# Mutating a nanobody against the toxin RelE

The surface that this nanobody covered on RelE, a toxin from Mycobacteriales, consisted mostly of helices, with a strand and short loops alongside. It mixed nonpolar side chains with arginines and glutamates.

Target sequence: MTTKDRPYHVDVAGSARRDLRRPSGKIAMAIIEFITGPLAENPQRLSKVLRGELAAYRSARRGDYRVLFRIDDDKHAIVIVAIDHRAQIYRPR

Starting nanobody: QVQLVESGGGLVQAGGSLRLSCAASGFTITTALMYWYRQAPGKEREWVAAILILIDMTEYADSVKGRFTISRDNAKNTVYLQMNSLKPEDTAVYYCYVVYGRRYWGQGTQVTVSA

Residues are numbered sequentially along each chain, without an antibody numbering scheme. Nothing was measured: the structures were predicted, and every outcome was inferred from them. Each design added mutations to the incumbent, the best nanobody so far, and was compared with it.

## Leucine 33 to tyrosine, leucine 54 to glutamine, aspartate 56 to glutamine

This design ranked far worse, with no reliable pose. Leu33 in CDR1 had rested against the target's Met29, Ile32 and Glu33. In CDR2, Leu54 had touched target Val12 and Arg17, while Asp56 only grazed Arg21. No single mutation could be blamed.

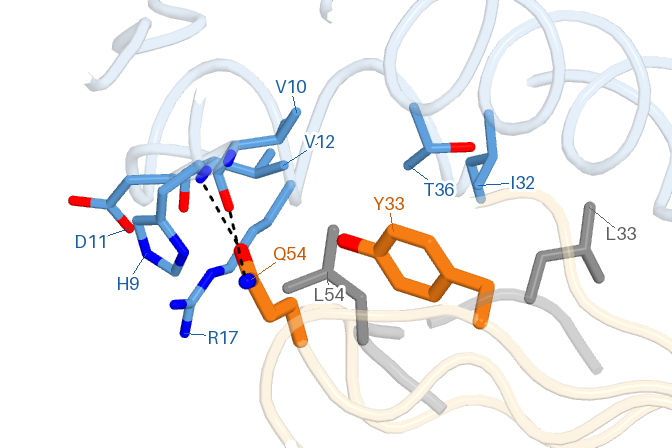
Leucine 33 to tyrosine and leucine 54 to glutamine near target Val12, Arg17 and Ile32, with old side chains gray, new ones orange and target residues blue. Only one of the repeated predictions is pictured each time, with dashes for its possible hydrogen bonds; the description keeps to bonds found in a majority of the models.

## Leucine 52 to arginine, leucine 54 to alanine, tyrosine 100 to phenylalanine

A much weaker binder was expected, and its placement was uncertain. CDR2's Leu52 had covered target Ala28, Met29 and Ile32, a nonpolar patch probably unsuited to a charge. Leu54 also shrank, and CDR3's Tyr100, beside target Pro7, lost its hydroxyl.

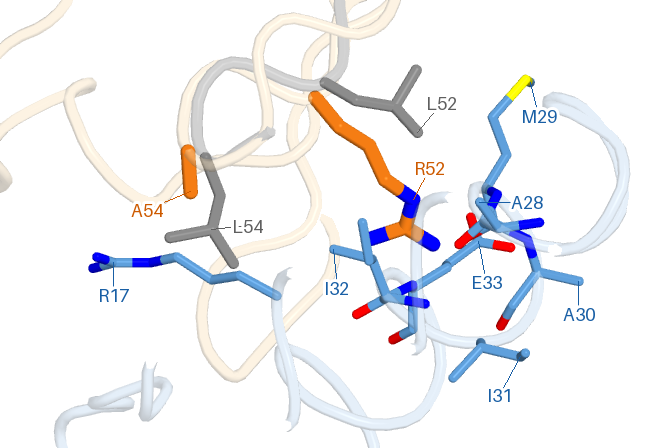
Leucine 52 to arginine and leucine 54 to alanine, overlaid on the earlier pose near target Arg17, Met29 and Ile32.

## Glycine 101 to leucine

This mutation alone was predicted to diminish binding greatly, leaving no trustworthy pose. Gly101 in CDR3 had made a backbone-to-backbone hydrogen bond with target Thr36. That close approach may have depended on glycine's small size or flexibility.

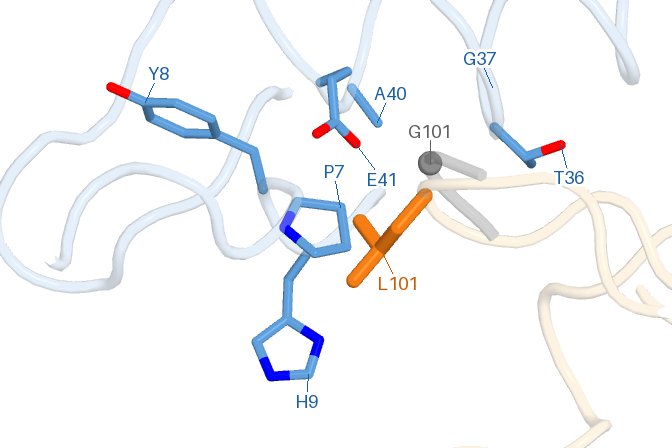
Glycine 101 to leucine, overlaid on the earlier pose near target Pro7 and Thr36.

## Isoleucine 55 to alanine

By the score, alanine was far inferior, and the complex could not be modelled with confidence. CDR2's Ile55 had lain against target Arg17, Leu20 and Arg21, with a backbone hydrogen bond to Arg21. A methyl group probably covered too little of the leucine and the arginines' carbon stems.

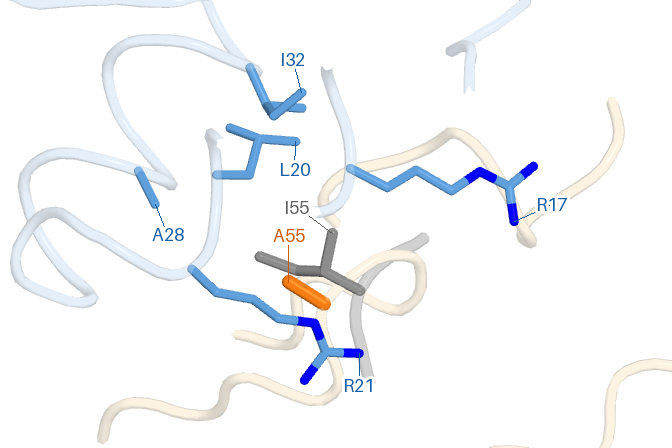
Isoleucine 55 to alanine beside target Arg17, Leu20 and Arg21.

## Leucine 52 to asparagine, leucine 54 to threonine, glycine 101 to asparagine

The trio ranked far worse and yielded no dependable pose. Both CDR2 leucines became smaller and polar, and the glycine next to target Thr36 acquired a side chain. Any of these could have been costly.

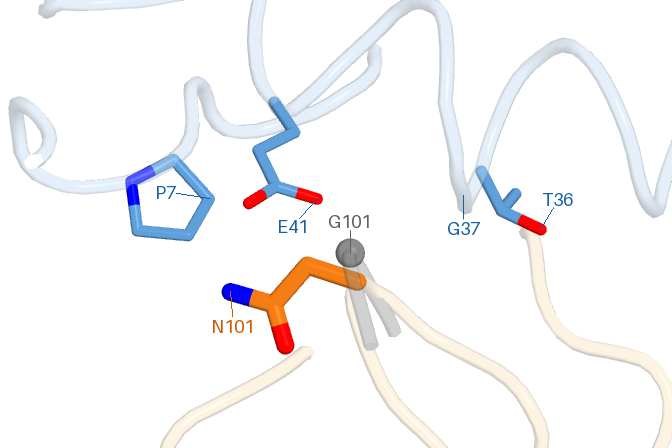
Glycine 101 to asparagine near target Thr36 and Gly37.

## Leucine 54 to aspartate

Predicted binding fell sharply, and no pose was convincing. Aspartate might have seemed a good partner for target Arg17, but leucine had also covered target Val12. That nonpolar contact apparently mattered more than matching charges.

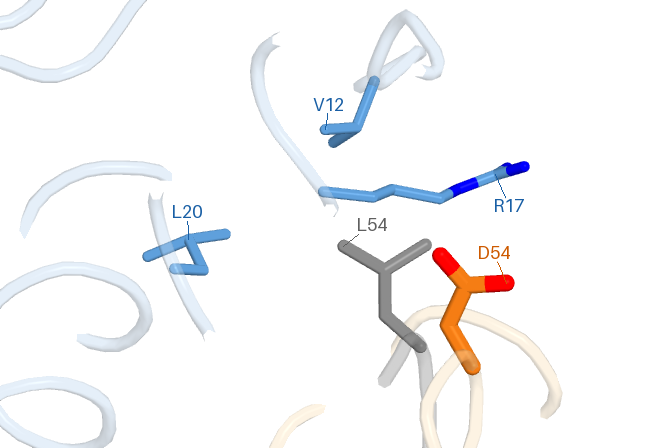
Leucine 54 to aspartate, overlaid on the earlier pose near target Val12 and Arg17.

## Leucine 33 to methionine, aspartate 56 to glycine, tyrosine 100 to valine

This design was far inferior by the score, with its position unresolved. It altered the side chain facing target Ile32, removed the ring beside Pro7 and may have loosened CDR2. These effects could not be separated.

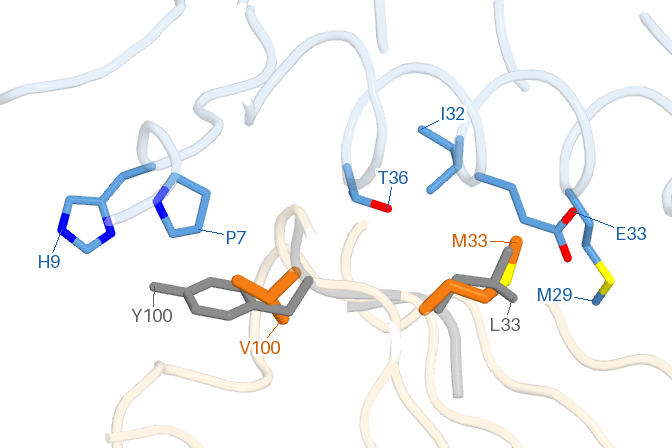
Leucine 33 to methionine and tyrosine 100 to valine near target Pro7, Met29 and Ile32.

## Leucine 33 to glutamine

Glutamine was predicted to boost binding, and this design became the incumbent. Of leucine's target partners, Gln33 kept only Ile32. However, the nanobody's Leu54 now reached target Val10 and Ile32, and its Tyr97 replaced Tyr35 in hydrogen bonding to target Glu33. Binder Ala50 and Glu59 lost contact with target Met29. The gain may have come from this wider resettling.

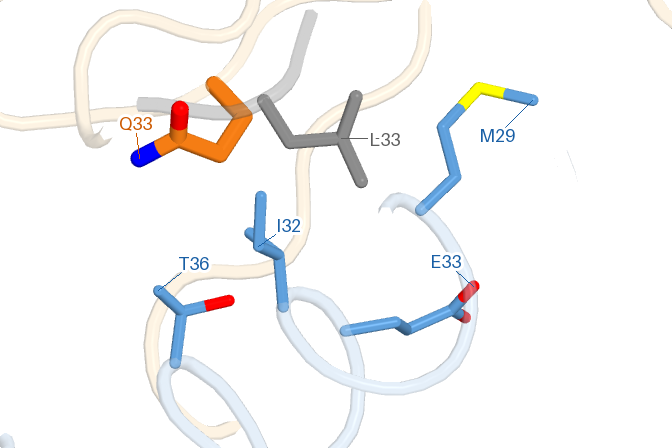
Leucine 33 to glutamine near target Met29, Ile32 and Glu33.

## Threonine 31 to serine, tyrosine 97 to methionine, valine 99 to leucine

Together these ranked far worse. Position 31 in CDR1 lost its contact with target His9. In CDR3, Met97 lacked tyrosine's packing and hydrogen bond with target Glu33, though Leu99 still touched that residue. Binder Ile55 also stopped packing against target Arg21, and binder Arg102 lost a salt bridge to Glu41.

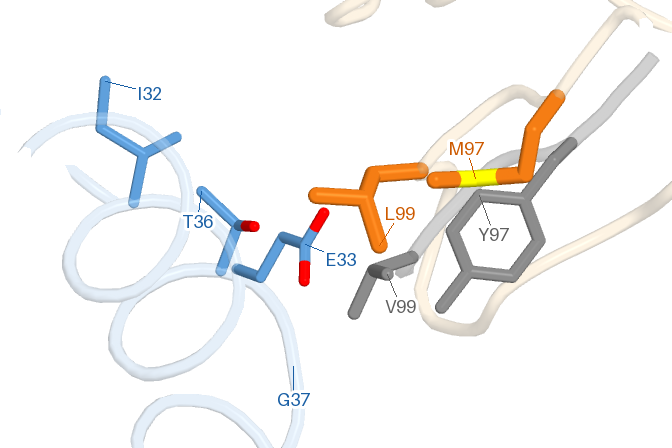
Valine 99 to leucine and tyrosine 97 to methionine near target Glu33 and Thr36.

## Tyrosine 35 to glutamate, aspartate 56 to serine, tyrosine 100 to arginine

The result was expected to be a far weaker binder and had no credible pose. Charges replaced the rings of CDR1's Tyr35, against target Met29, and Tyr100, against Pro7. The new Glu35 might also have repelled target Glu33.

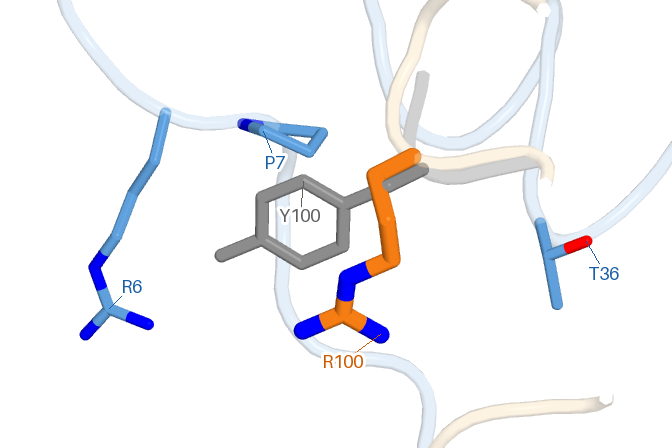
Tyrosine 100 to arginine, overlaid on the earlier pose near target Arg6 and Pro7.

## Threonine 31 to serine, leucine 52 to methionine, methionine 57 to arginine

This combination was superior by the score and became the incumbent, keeping Gln33. Ser31 hydrogen bonded to target His9. Flexible, nonpolar Met52 retained target Met29 and Ile32 and also reached Ala28. In CDR2, Arg57 traded methionine's contact with target Arg21 for hydrogen bonds to the backbone of Leu20 and Pro23, where carbonyls near a helix end could suit its positive charge.

Elsewhere, Gln33 bonded to the backbone of target Met29, and binder Ala50 and Glu59 touched Met29 again. Some contacts disappeared, including binder Tyr97's hydrogen bond to target Glu33.

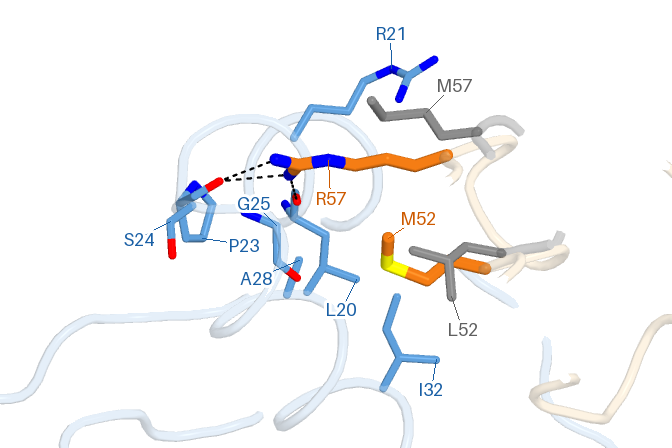
Leucine 52 to methionine and methionine 57 to arginine near target Leu20, Pro23, Ala28 and Ile32.

## Serine 31 to threonine

The reversal ranked about the same, so Ser31 stayed. Threonine leaned on target His9 instead of hydrogen bonding to it. The preceding gain therefore probably came from Met52, Arg57 or both.

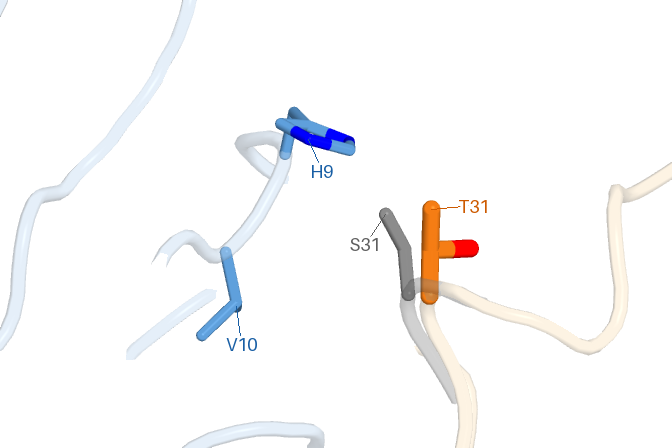
Serine 31 to threonine beside target His9 and Val10.

## Leucine 54 to glycine, tyrosine 97 to leucine, glycine 101 to alanine

These mutations were predicted to diminish binding severely. Gly54 lost target Val10 and Val12 and merely brushed Arg17. Leu97 gave up a marginal contact with target Glu33, and Ala101 touched Pro7 but lacked the backbone bond to Thr36. Binder Gln33 and Tyr100 also lost their respective holds on the Met29 backbone and Pro7.

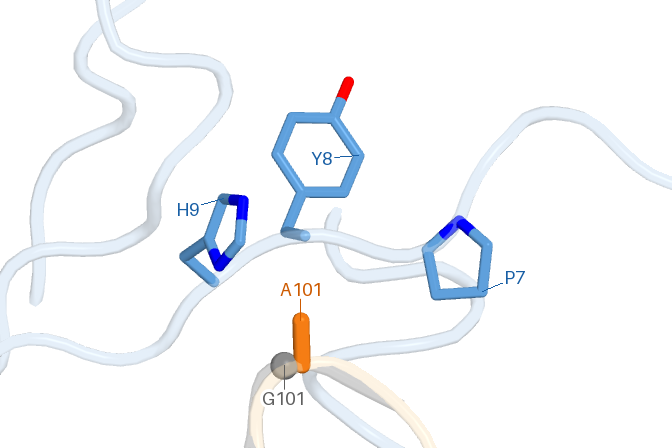
Glycine 101 to alanine near target Pro7 and His9, with the old binder overlaid on the new pose.

## Arginine 102 to lysine

Predicted binding was essentially unchanged, and the incumbent stayed. This CDR3 lysine formed a salt bridge with target Glu41, which arginine had scarcely reached. Such pairs often add little when water competes for both charges.

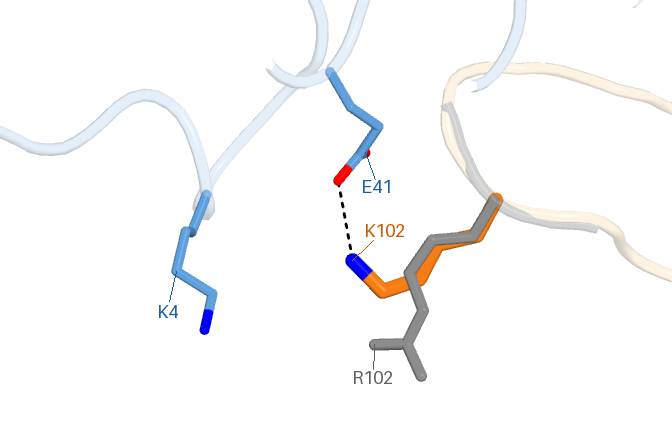
Arginine 102 to lysine near target Lys4 and Glu41.

## Serine 31 to phenylalanine

Phenylalanine ranked worse. It gave up the hydrogen bond to target His9 and only skimmed Val10, Arg17 and Thr36. The site seemed to suit small hydroxyl-bearing residues better than a large ring.

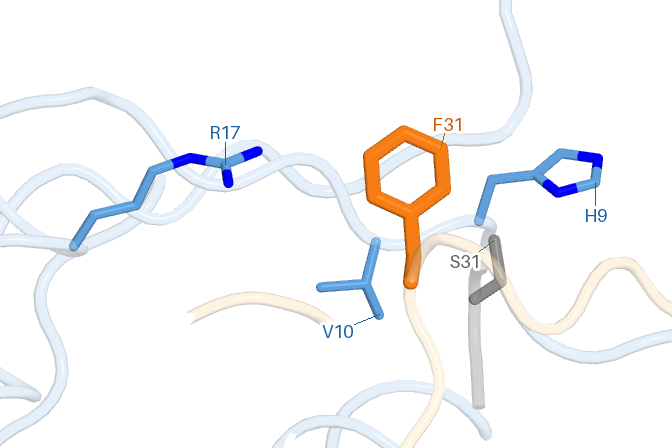
Serine 31 to phenylalanine near target His9, Val10 and Arg17.

## Tyrosine 35 to arginine, alanine 50 to leucine, tyrosine 100 to phenylalanine

A weaker binder was expected from this set. Arg35 formed a salt bridge with target Glu33, CDR2's Leu50 kept alanine's contact with Met29, and Phe100 extended from Pro7 to Tyr8 and His9. Despite these and other gains, framework Trp47, Leu54 and Ile55 lost target Met29, Val10 and Ile32, respectively. Those losses may have outweighed the additions.

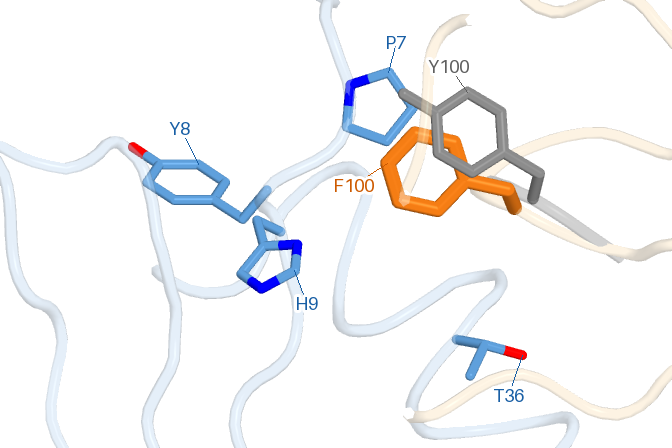
Tyrosine 100 to phenylalanine near target Pro7, Tyr8 and His9.

## Glycine 26 to glutamate, leucine 54 to glutamate, isoleucine 55 to tyrosine

The score placed this design far below the incumbent. Position 26 in CDR1 made no lasting contact before or after. Binder Glu54 and Asp56 gained salt bridges to target Arg17 and Arg21. However, Glu54 abandoned target Val10 and Val12, and Tyr55 kept none of isoleucine's contacts. Charge pairing apparently could not replace that packing.

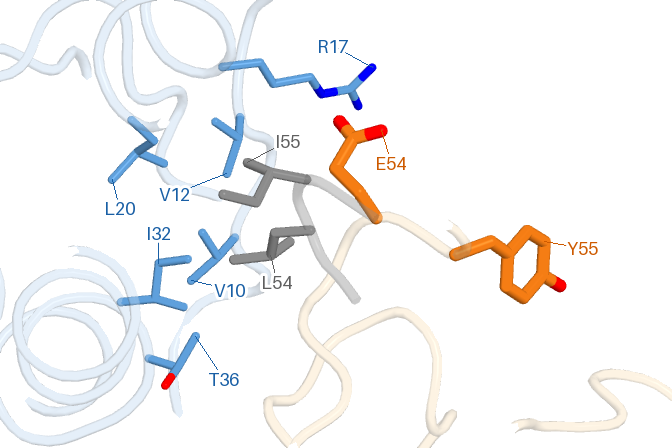
Leucine 54 to glutamate and isoleucine 55 to tyrosine near target Val12, Arg17 and Leu20.

## Isoleucine 55 to leucine

The two ranked roughly level, and Ile55 remained. Leucine preserved the packing against target Arg17, Leu20 and Ile32, while its backbone hydrogen bond moved from Arg21 to Arg17. Aliphatic bulk seemed to matter more than the exact branching.

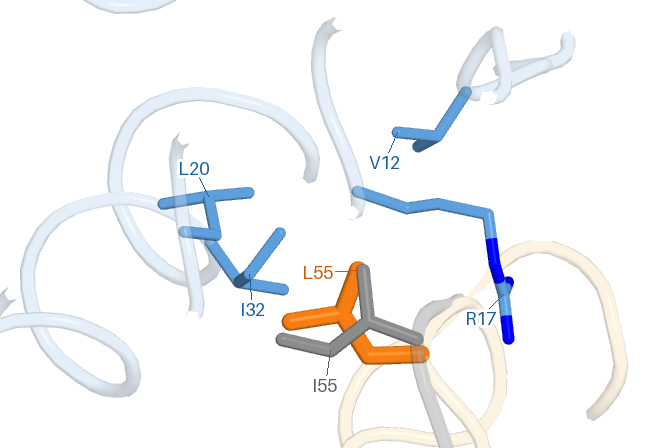
Isoleucine 55 to leucine near target Arg17, Leu20 and Ile32.

## Serine 31 to threonine, leucine 54 to proline, valine 99 to threonine

This design was expected to be a much weaker binder. Thr31, neutral on its own, rested on target His9, and Thr99 kept Glu33 while adding a hydrogen bond to Thr36. Pro54 retained a backbone bond to target Arg17 but lost Val10 and Val12, making it the likeliest, though unproven, cause.

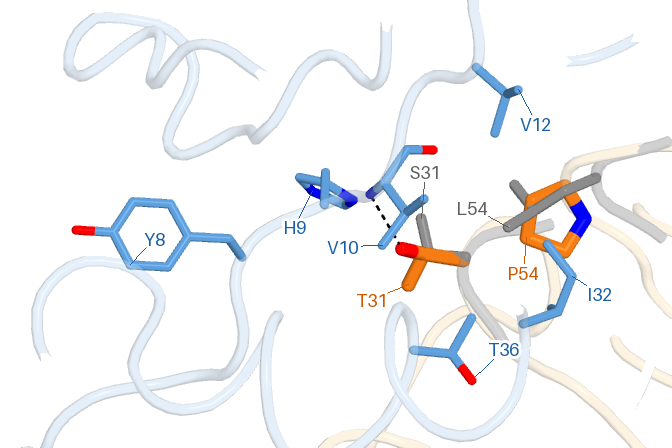
Leucine 54 to proline and serine 31 to threonine near target His9, Val10 and Val12.

## What the predictions favored against RelE

The best design carried Ser31, Gln33, Met52 and Arg57. It ranked far better than the start, and its interface was predicted with confidence.

Final nanobody: QVQLVESGGGLVQAGGSLRLSCAASGFTITSAQMYWYRQAPGKEREWVAAIMILIDRTEYADSVKGRFTISRDNAKNTVYLQMNSLKPEDTAVYYCYVVYGRRYWGQGTQVTVSA

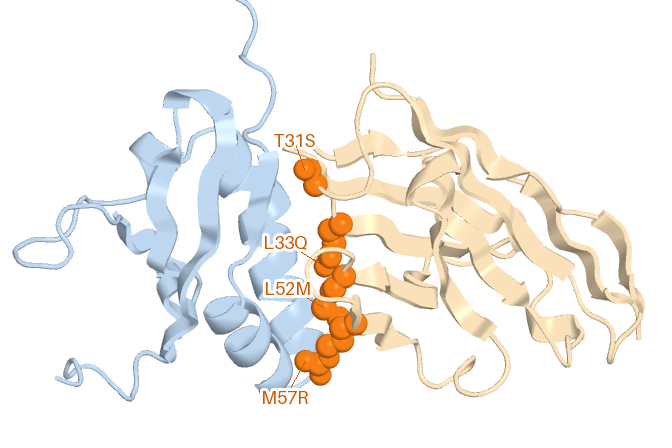
The final complex, with the target pale blue, the binder pale orange and the side chains that differ from the start as orange spheres.

The predictions favored a nonpolar core in CDR2: methionine 52 over target Ala28, Met29 and Ile32, leucine 54 against Val10 and Val12, and isoleucine or leucine 55 against Arg17, Leu20 and Ile32. Binder Trp47, Ala50 and Glu59 completed the cover of target Met29.

Around this core, they favored hydrogen bonds to the target's backbone, from glutamine 33 to Met29, arginine 57 to Leu20 and Pro23, and glycine 101 to Thr36. Serine or threonine at binder position 31 suited target His9, while binder Val99 and Tyr100 covered Glu33 and Pro7.

They argued against replacing Leu54, shrinking Ile55, adding a side chain at Gly101 or placing a large ring at position 31. New salt bridges never came with a predicted gain, and did not appear to compensate for lost nonpolar packing.